# Refining a helical minibinder against a bacterial DUF4258 protein

The target is a bacterial DUF4258 domain-containing protein, or possibly one domain of it, and the binder has 87 residues.

Target sequence: MDILVKIKRLVISRKVIFTSKAREERQSNGITIEEIFESIINAPSIYKTILSTSEFKKKKKEKLYIIIGSTFDGKLIYTKGAIRKINNTEEFYILISSKWSVYE

Starting binder: SKSRKEIIKQLKKKIKYYKRSVKNQKEAIKVHRNLIKKIRKESTKENKEEDKKAIKIVKENIKIIKKKIKSNKKLIKSLKKELKKLT

Predicted complex (target, then binder):
Amino acid sequence: MDILVKIKRLVISRKVIFTSKAREERQSNGITIEEIFESIINAPSIYKTILSTSEFKKKKKEKLYIIIGSTFDGKLIYTKGAIRKINNTEEFYILISSKWSVYE
Amino acid sequence: SKSRKEIIKQLKKKIKYYKRSVKNQKEAIKVHRNLIKKIRKESTKENKEEDKKAIKIVKENIKIIKKKIKSNKKLIKSLKKELKKLT
Repeated sequence: MDILVKIKRLVISRKVIFTSKAREERQSNGITIEEIFESIINAPSIYKTILSTSEFKKKKKEKLYIIIGSTFDGKLIYTKGAIRKINNTEEFYILISSKWSVYE
Repeated sequence: SKSRKEIIKQLKKKIKYYKRSVKNQKEAIKVHRNLIKKIRKESTKENKEEDKKAIKIVKENIKIIKKKIKSNKKLIKSLKKELKKLT
């Protein structure tokens, strides 16, 4: 399965959770939740994938997806997110960062 | 005058901005059409109804984006007319 298609399916189904910091960042930037969803669905590719490591666990690195996509008005948004399982059954897209993009 | 030159500069910036927006919108339509193809290719018996709903949403997004392109093109035309009056 294409990872970007998987992320888009989660967004279309509204299986999305904002971290406290991502919610505050989105609000301070004046970006609506719908504009975030538009930008992810509109994205042609994953811009970059980052591996993160927990110092305490040191076991499994978590993939963070950086996506740059446009709203329906054509404005670019930068997001960073991860796919996580909730209660070991259902996957959600967890948004960690969201802001207006200056460059592609 | 300086005021006139600044107005011309701002009109040119706005035209460039909205042209870029239309370019991004046209690319978004292509991305949405490709997404429909990928959802159909990956669809299973268990996900059939959910995927039909997703495809309906993606098709509606295309319709919305097309309307916004038309609006932006009209705005670009209006801005170009304003610029011509000053040059």

All structures and effects here are predicted; none comes from measurement.

The starting design lays two helices against the target. Along helix 1, binder Asn24 and Gln25 hydrogen-bond to the backbone of target Gly74 and Phe72, respectively. Binder Ala28, Val31 and His32 gather around target Asn42, while Leu35, Lys38, Ile39 and Glu42 follow the stretch from target Met1 to Arg9.

On helix 2, binder Asp51 pairs with target Arg9, and Ala54 and Ile57 rest against target Ile12. Binder Asn61, Ile64, Ile65 and Lys68 surround target Phe72.

Each design below is built from the incumbent, the best design so far, and compared with it.

## I65F

With I65F, the design ranks far lower. Binder Ile65, on helix 2, touches target Phe72; phenylalanine keeps that contact and also reaches target Asn42. The ring may be too bulky for this spot despite its added reach. Isoleucine stays.

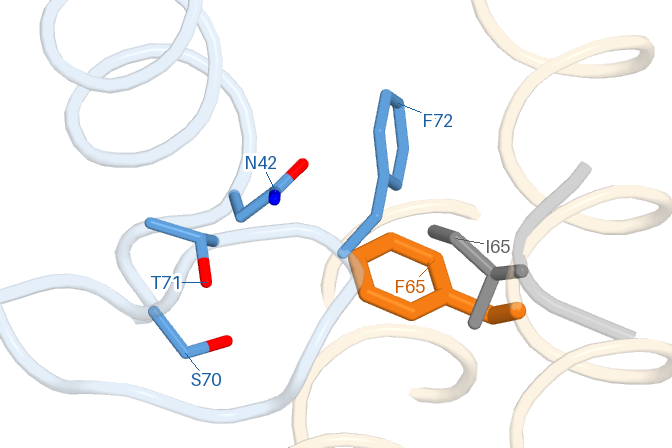
Binder I65F near target Asn42 and Phe72, with the old side chain gray, the new one orange and target residues blue. Here and below, any dashes link polar atoms that lie close in one sampled model; only those that persist from model to model count as bonds in the text.

## K38H, E42K and I57K

Together, K38H, E42K and I57K leave the ranking about level. On helix 1, His38 keeps target Val5 but loses the salt bridge to Asp2, and Lys42 gives up target Met1 and Arg9. On helix 2, Lys57 still touches target Ile12 but brings a like charge near Arg14. These apparent losses cost little as a group, and none of the replacements is kept.

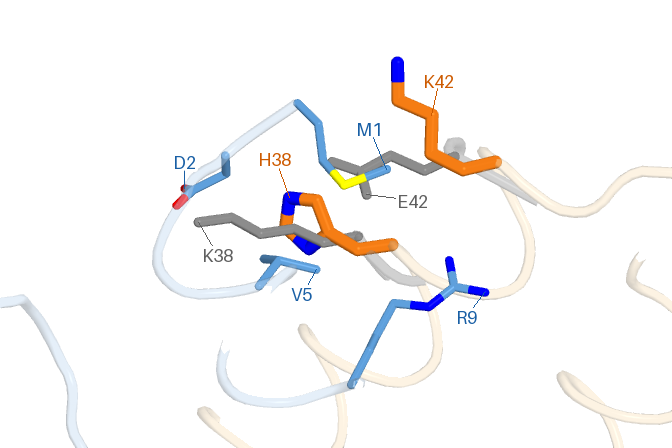
Binder K38H and E42K beside target Met1, Asp2, Val5 and Arg9.

## Q25R

The Q25R design is predicted to bind much more weakly. Like glutamine, arginine at this helix 1 position hydrogen-bonds to the backbone of target Phe72, but it leans on Phe72 instead of Asp73. Binder Asn24 also loses its bond to target Gly74. A longer, charged side chain may fit this loop poorly, so Gln25 remains.

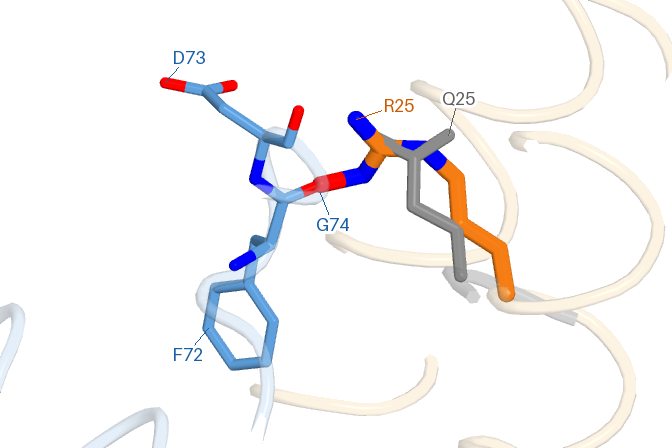
Binder Q25R beside target Phe72, Asp73 and Gly74.

## A54R

A54R ranks far below the incumbent, and the binder can no longer be placed reliably. Alanine's methyl group sits against target Ile12. Arginine probably lacks room there, and would bring positive charge near target Arg9. Alanine is retained.

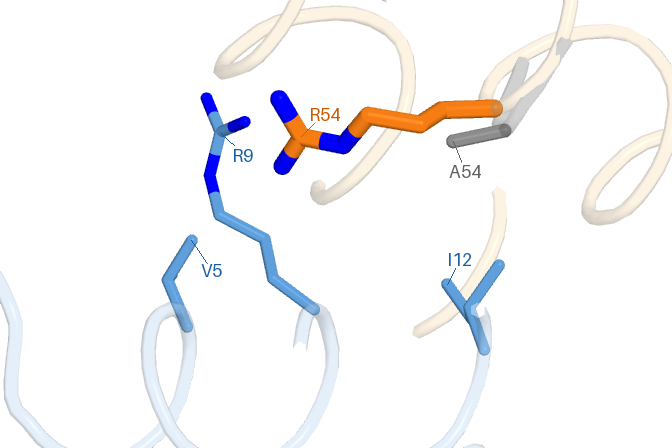
Binder A54R, laid onto the earlier pose, near target Val5, Arg9 and Ile12.

## K68L

K68L is expected to be a stronger binder. Lysine on helix 2 touches target Phe72 and forms a salt bridge with Asp73; leucine keeps only Phe72. Elsewhere, binder His32 gains contact with Phe72, while Asn24 loses its bond to target Gly74. A shorter, uncharged side chain may suit this site, since exposed salt bridges often contribute little. This design becomes the incumbent.

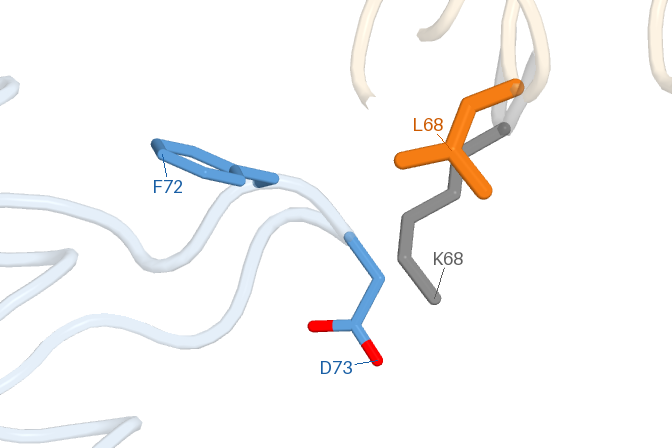
Binder K68L beside target Phe72 and Asp73.

## E42Q

The ranking hardly moves with E42Q. Binder Glu42 touches target Met1 and pairs with Arg9, whereas neutral glutamine only grazes Asp2, Val5 and Arg9. The salt bridge appears dispensable, but removing it gains nothing, so glutamate stays.

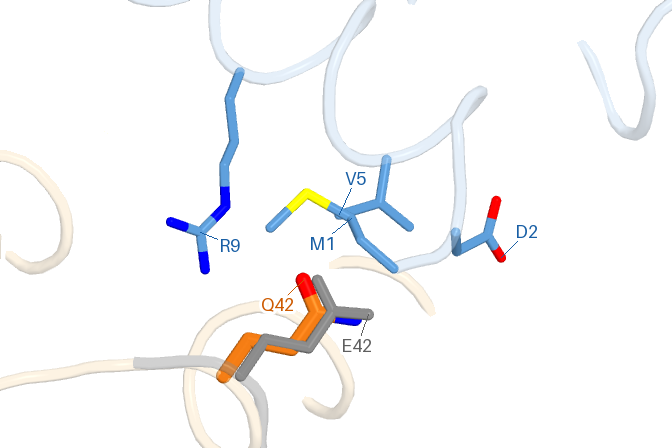
Binder E42Q near target Met1, Asp2, Val5 and Arg9.

## K16R, K38T and I39F

Combining K16R, K38T and I39F on helix 1 gives no clear change in predicted binding. Position 16 has no lasting target contact either way. Thr38 keeps target Val5 but cannot pair with Asp2. Binder Ile39 has a backbone hydrogen bond to target Arg9, whereas Phe39 spreads across Val5, Arg9 and Ile12. Gains and losses may cancel, and the incumbent stands.

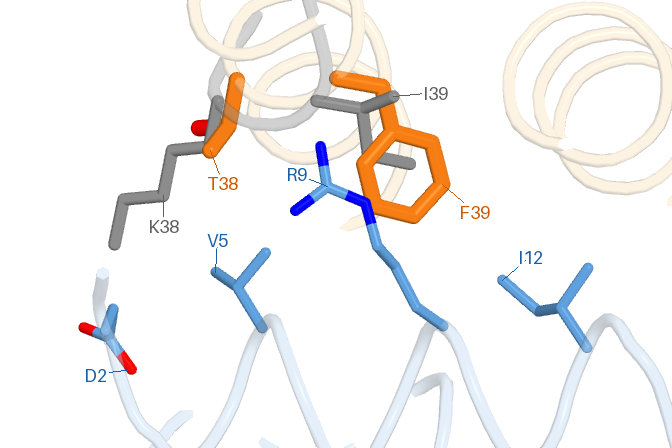
Binder I39F and K38T beside target Asp2, Val5, Arg9 and Ile12.

## R20F

R20F ranks about the same as the incumbent. Neither side chain at this helix 1 position engages the target steadily, so the new ring has no partner. It is not adopted.

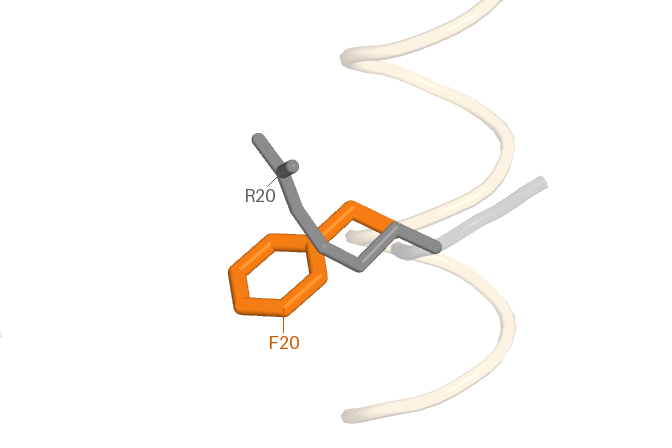
Binder R20F, with no target residue close enough to draw.

## Y17F

Predicted binding is essentially unchanged by Y17F. The replacement removes a hydroxyl group from helix 1, where neither ring makes sustained target contact. Tyrosine stays.

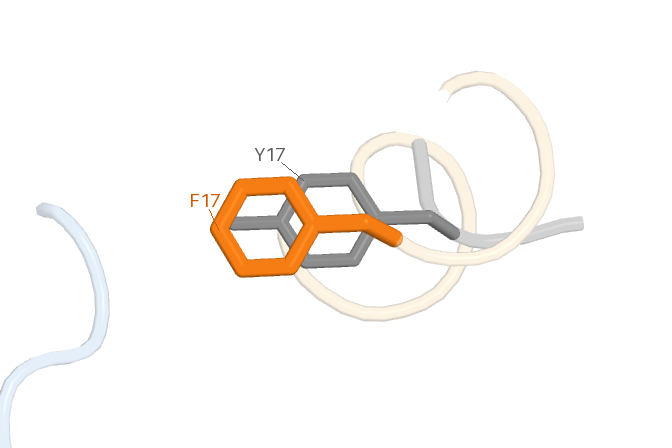
Binder Y17F, with no target residue near enough to show.

## H32R

H32R is expected to be a weaker binder. Binder His32, on helix 1, nestles against target Ile41, Asn42 and Phe72. Arginine still touches Ile41 and Phe72 and hydrogen-bonds to Asn42. Binder Asn24 recovers its bond to target Gly74, but binder Glu50 and Ile57 lose target Lys15 and Ile12, respectively. The long side chain may shift how the helices sit. The replacement is dropped.

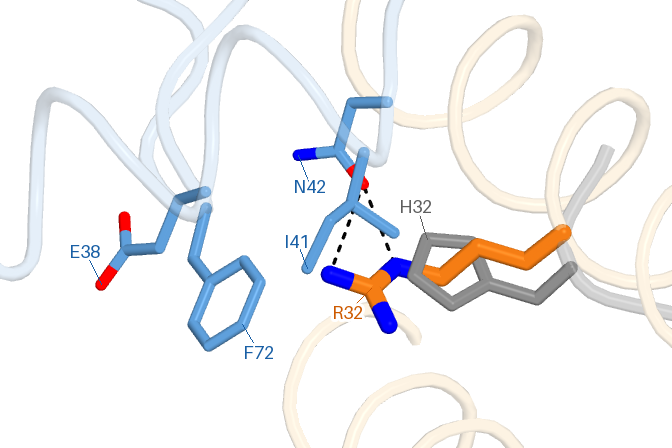
Binder H32R among target Glu38, Ile41, Asn42 and Phe72.

## I65V

With I65V, the design holds roughly the same rank. Binder Val65 is slightly smaller than isoleucine and still reaches target Phe72. Alongside I65F, this suggests the position tolerates trimming better than enlargement. The incumbent keeps Ile65.

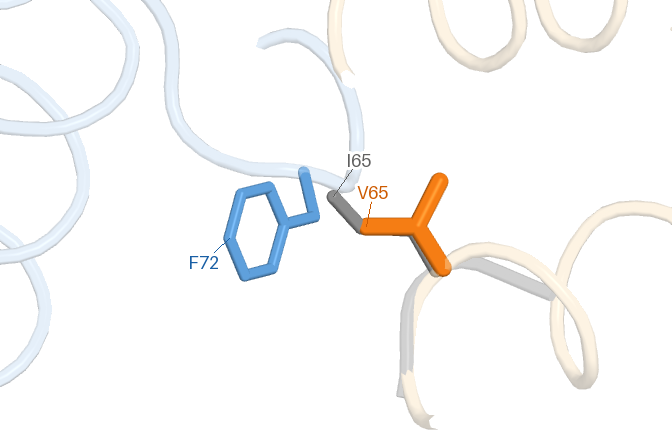
Binder I65V beside target Phe72.

## H32N, R33K and I39F

The design carrying H32N, R33K and I39F on helix 1 is predicted to bind more tightly. Asn32 trades histidine's broader contacts for a hydrogen bond to target Asn42, and Phe39 covers target Val5, Arg9 and Ile12. Position 33 has no steady target partner before or after. As with H32R, binder Asn24 regains target Gly74 while Glu50 and Ile57 lose contacts, so those shifts alone do not explain the outcome.

A compact polar residue and a broad hydrophobic ring plausibly suit their sites. None of the replacements is isolated, however, and I39F brought no net gain in its earlier combination. All three pass into the new incumbent.

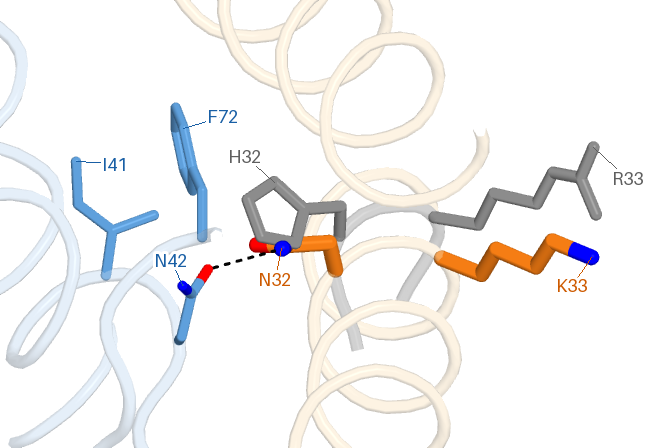
Binder H32N and R33K, with target Ile41, Asn42 and Phe72.

## F39E

F39E ranks far lower and yields no dependable bound arrangement. Binder Phe39 covers target Val5, Arg9 and Ile12. Glutamate could in principle pair with Arg9, but placing a charge against the hydrophobic neighbors probably costs more. Phenylalanine stays.

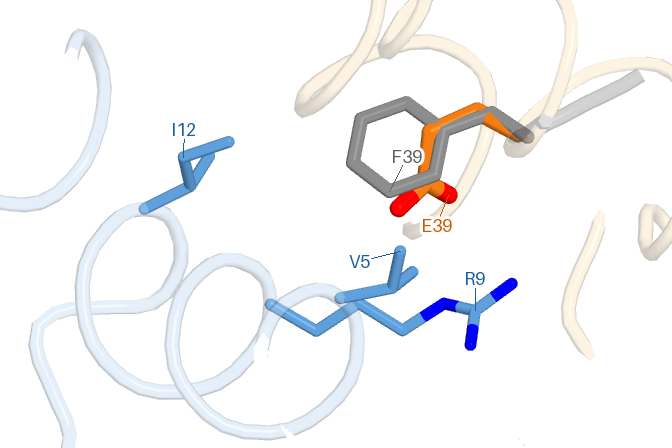
Binder F39E, laid onto the earlier pose, beside target Val5, Arg9 and Ile12.

## S43M

S43M makes no appreciable difference to the ranking. In this binder loop just past helix 1, neither serine nor the longer methionine settles against the target. Serine is retained.

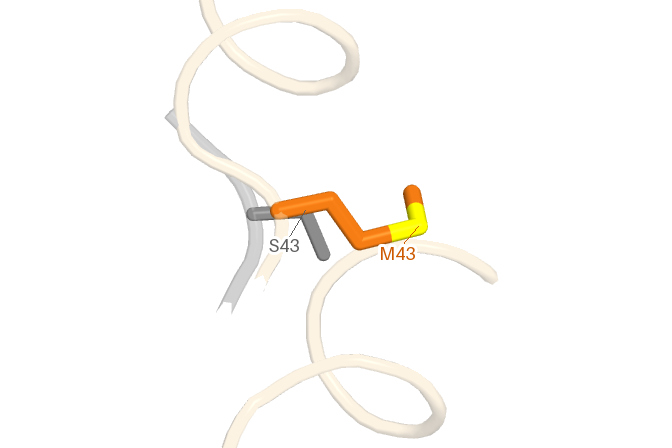
Binder S43M, with no target residue within drawing range.

## E42F

The E42F design is expected to bind about as tightly as the incumbent. Binder Phe42 only brushes target Arg9, with which glutamate forms a salt bridge. As with lysine and glutamine here, losing the pair has little effect. Glutamate remains.

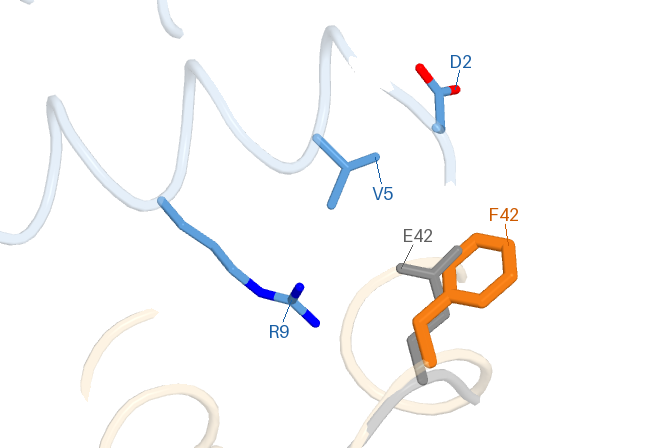
Binder E42F near target Asp2, Val5 and Arg9.

## V31F, N32I and L35D

With V31F, N32I and L35D on helix 1, the design is expected to be a much weaker binder. Val31 touches target Asn42, Ala43 and Pro44, but Phe31 keeps only Pro44. Ile32 meets target Asn42 without the hydrogen bond. Asp35 gains a salt bridge to target Lys8 but loses leucine's contact with Val5. Any of these could contribute, and all are discarded.

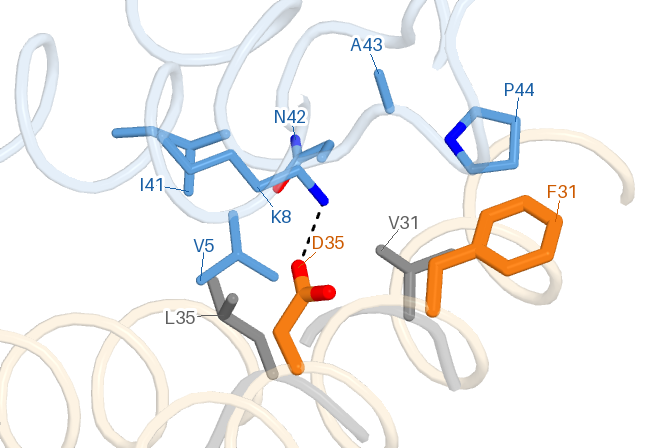
Binder V31F and L35D near target Val5, Lys8, Asn42, Ala43 and Pro44.

## Q10E

Q10E leaves the rank practically unchanged. It adds a negative charge early in helix 1, where neither glutamine nor glutamate has a regular target partner. It is not carried forward.

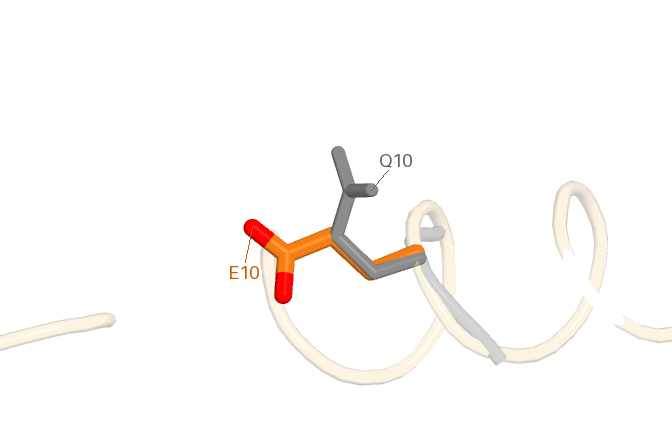
Binder Q10E, with no target residue close enough to appear.

## L68N

L68N ranks roughly level with the incumbent. Binder Leu68 lies against target Phe72, whereas asparagine hydrogen-bonds to the Phe72 backbone and to target Asp73. Leucine's earlier advantage over lysine therefore need not come from hydrophobicity: both leucine and asparagine are shorter and uncharged. Leucine stays.

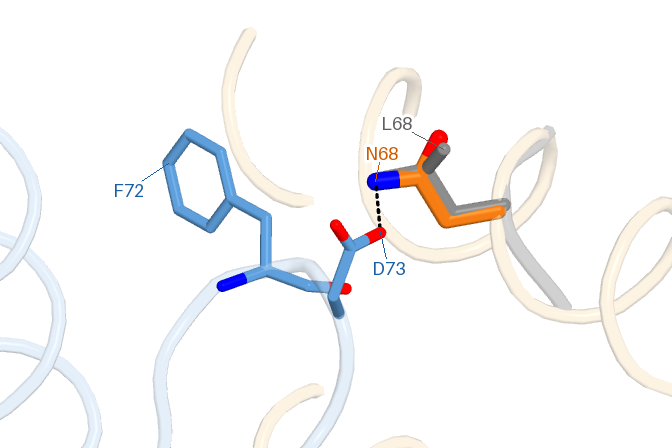
Binder L68N beside target Phe72 and Asp73.

## N24I, Q25K and V31Y

Together, N24I, Q25K and V31Y rank far lower, and no credible position emerges for the binder. Isoleucine cannot make the side-chain hydrogen bond that binder Asn24 can offer target Gly74. Lysine puts a charge in place of Gln25 beside target Phe72, and tyrosine may crowd Val31's site by target Ala43 and Pro44. Their separate effects are unknown, and the incumbent is kept.

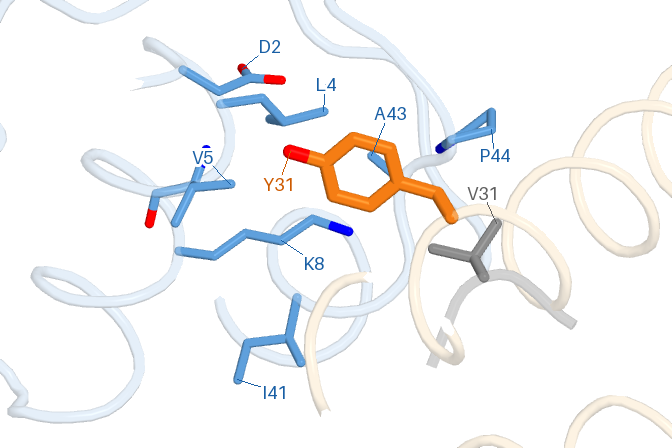
Binder V31Y near target Val5, Lys8, Ile41, Ala43 and Pro44.

## The resulting design

The best design carries K68L, H32N, R33K and I39F. It ranks far higher than the start, and its interface is modelled with confidence.

Final binder: SKSRKEIIKQLKKKIKYYKRSVKNQKEAIKVNKNLIKKFRKESTKENKEEDKKAIKIVKENIKIIKKLIKSNKKLIKSLKKELKKLT

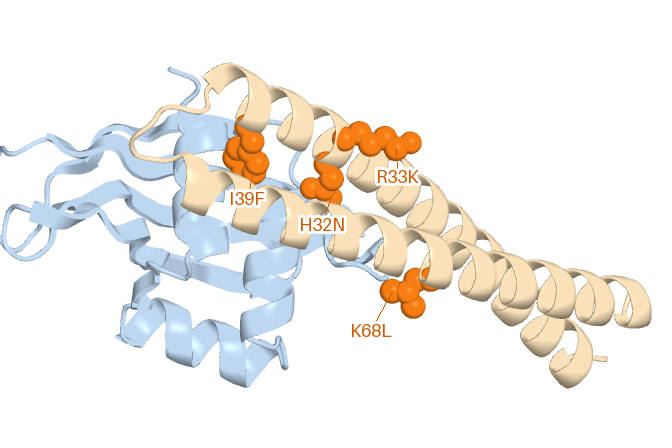
The final complex, with the target pale blue, the binder pale orange and side chains that differ from the start as orange spheres.

## What this target wants from a binder

Along the target helix bearing Val5, Lys8, Arg9 and Ile12, the predictions favor hydrophobic cover from binder Leu35 and Phe39, with a small Ala54 against Ile12. Glutamate at 39 and arginine at 54 are strongly disfavored.

Around target Asn42, the favored design uses compact side chains: binder Ala28, Val31 and a hydrogen-bonding Asn32. Arginine at 32 ranks lower. Aromatic residues at 31 appear only in poorly ranked combinations, so they warrant caution.

At target Phe72 through Gly74, the predictions favor keeping binder Asn24 and Gln25 for backbone hydrogen bonds, with Asn61 and Ile64 flanking Phe72. Position 65 accepts isoleucine or valine, and position 68 leucine or asparagine. They disfavor arginine at 25, phenylalanine at 65 and, less sharply, lysine at 68.

The salt bridges from binder positions 38 and 42 appear optional, and the replacements at 10, 17, 20 and 43 change little. Overall, the predictions reward side chains whose size and polarity fit the site, more than added charge pairs or bulk.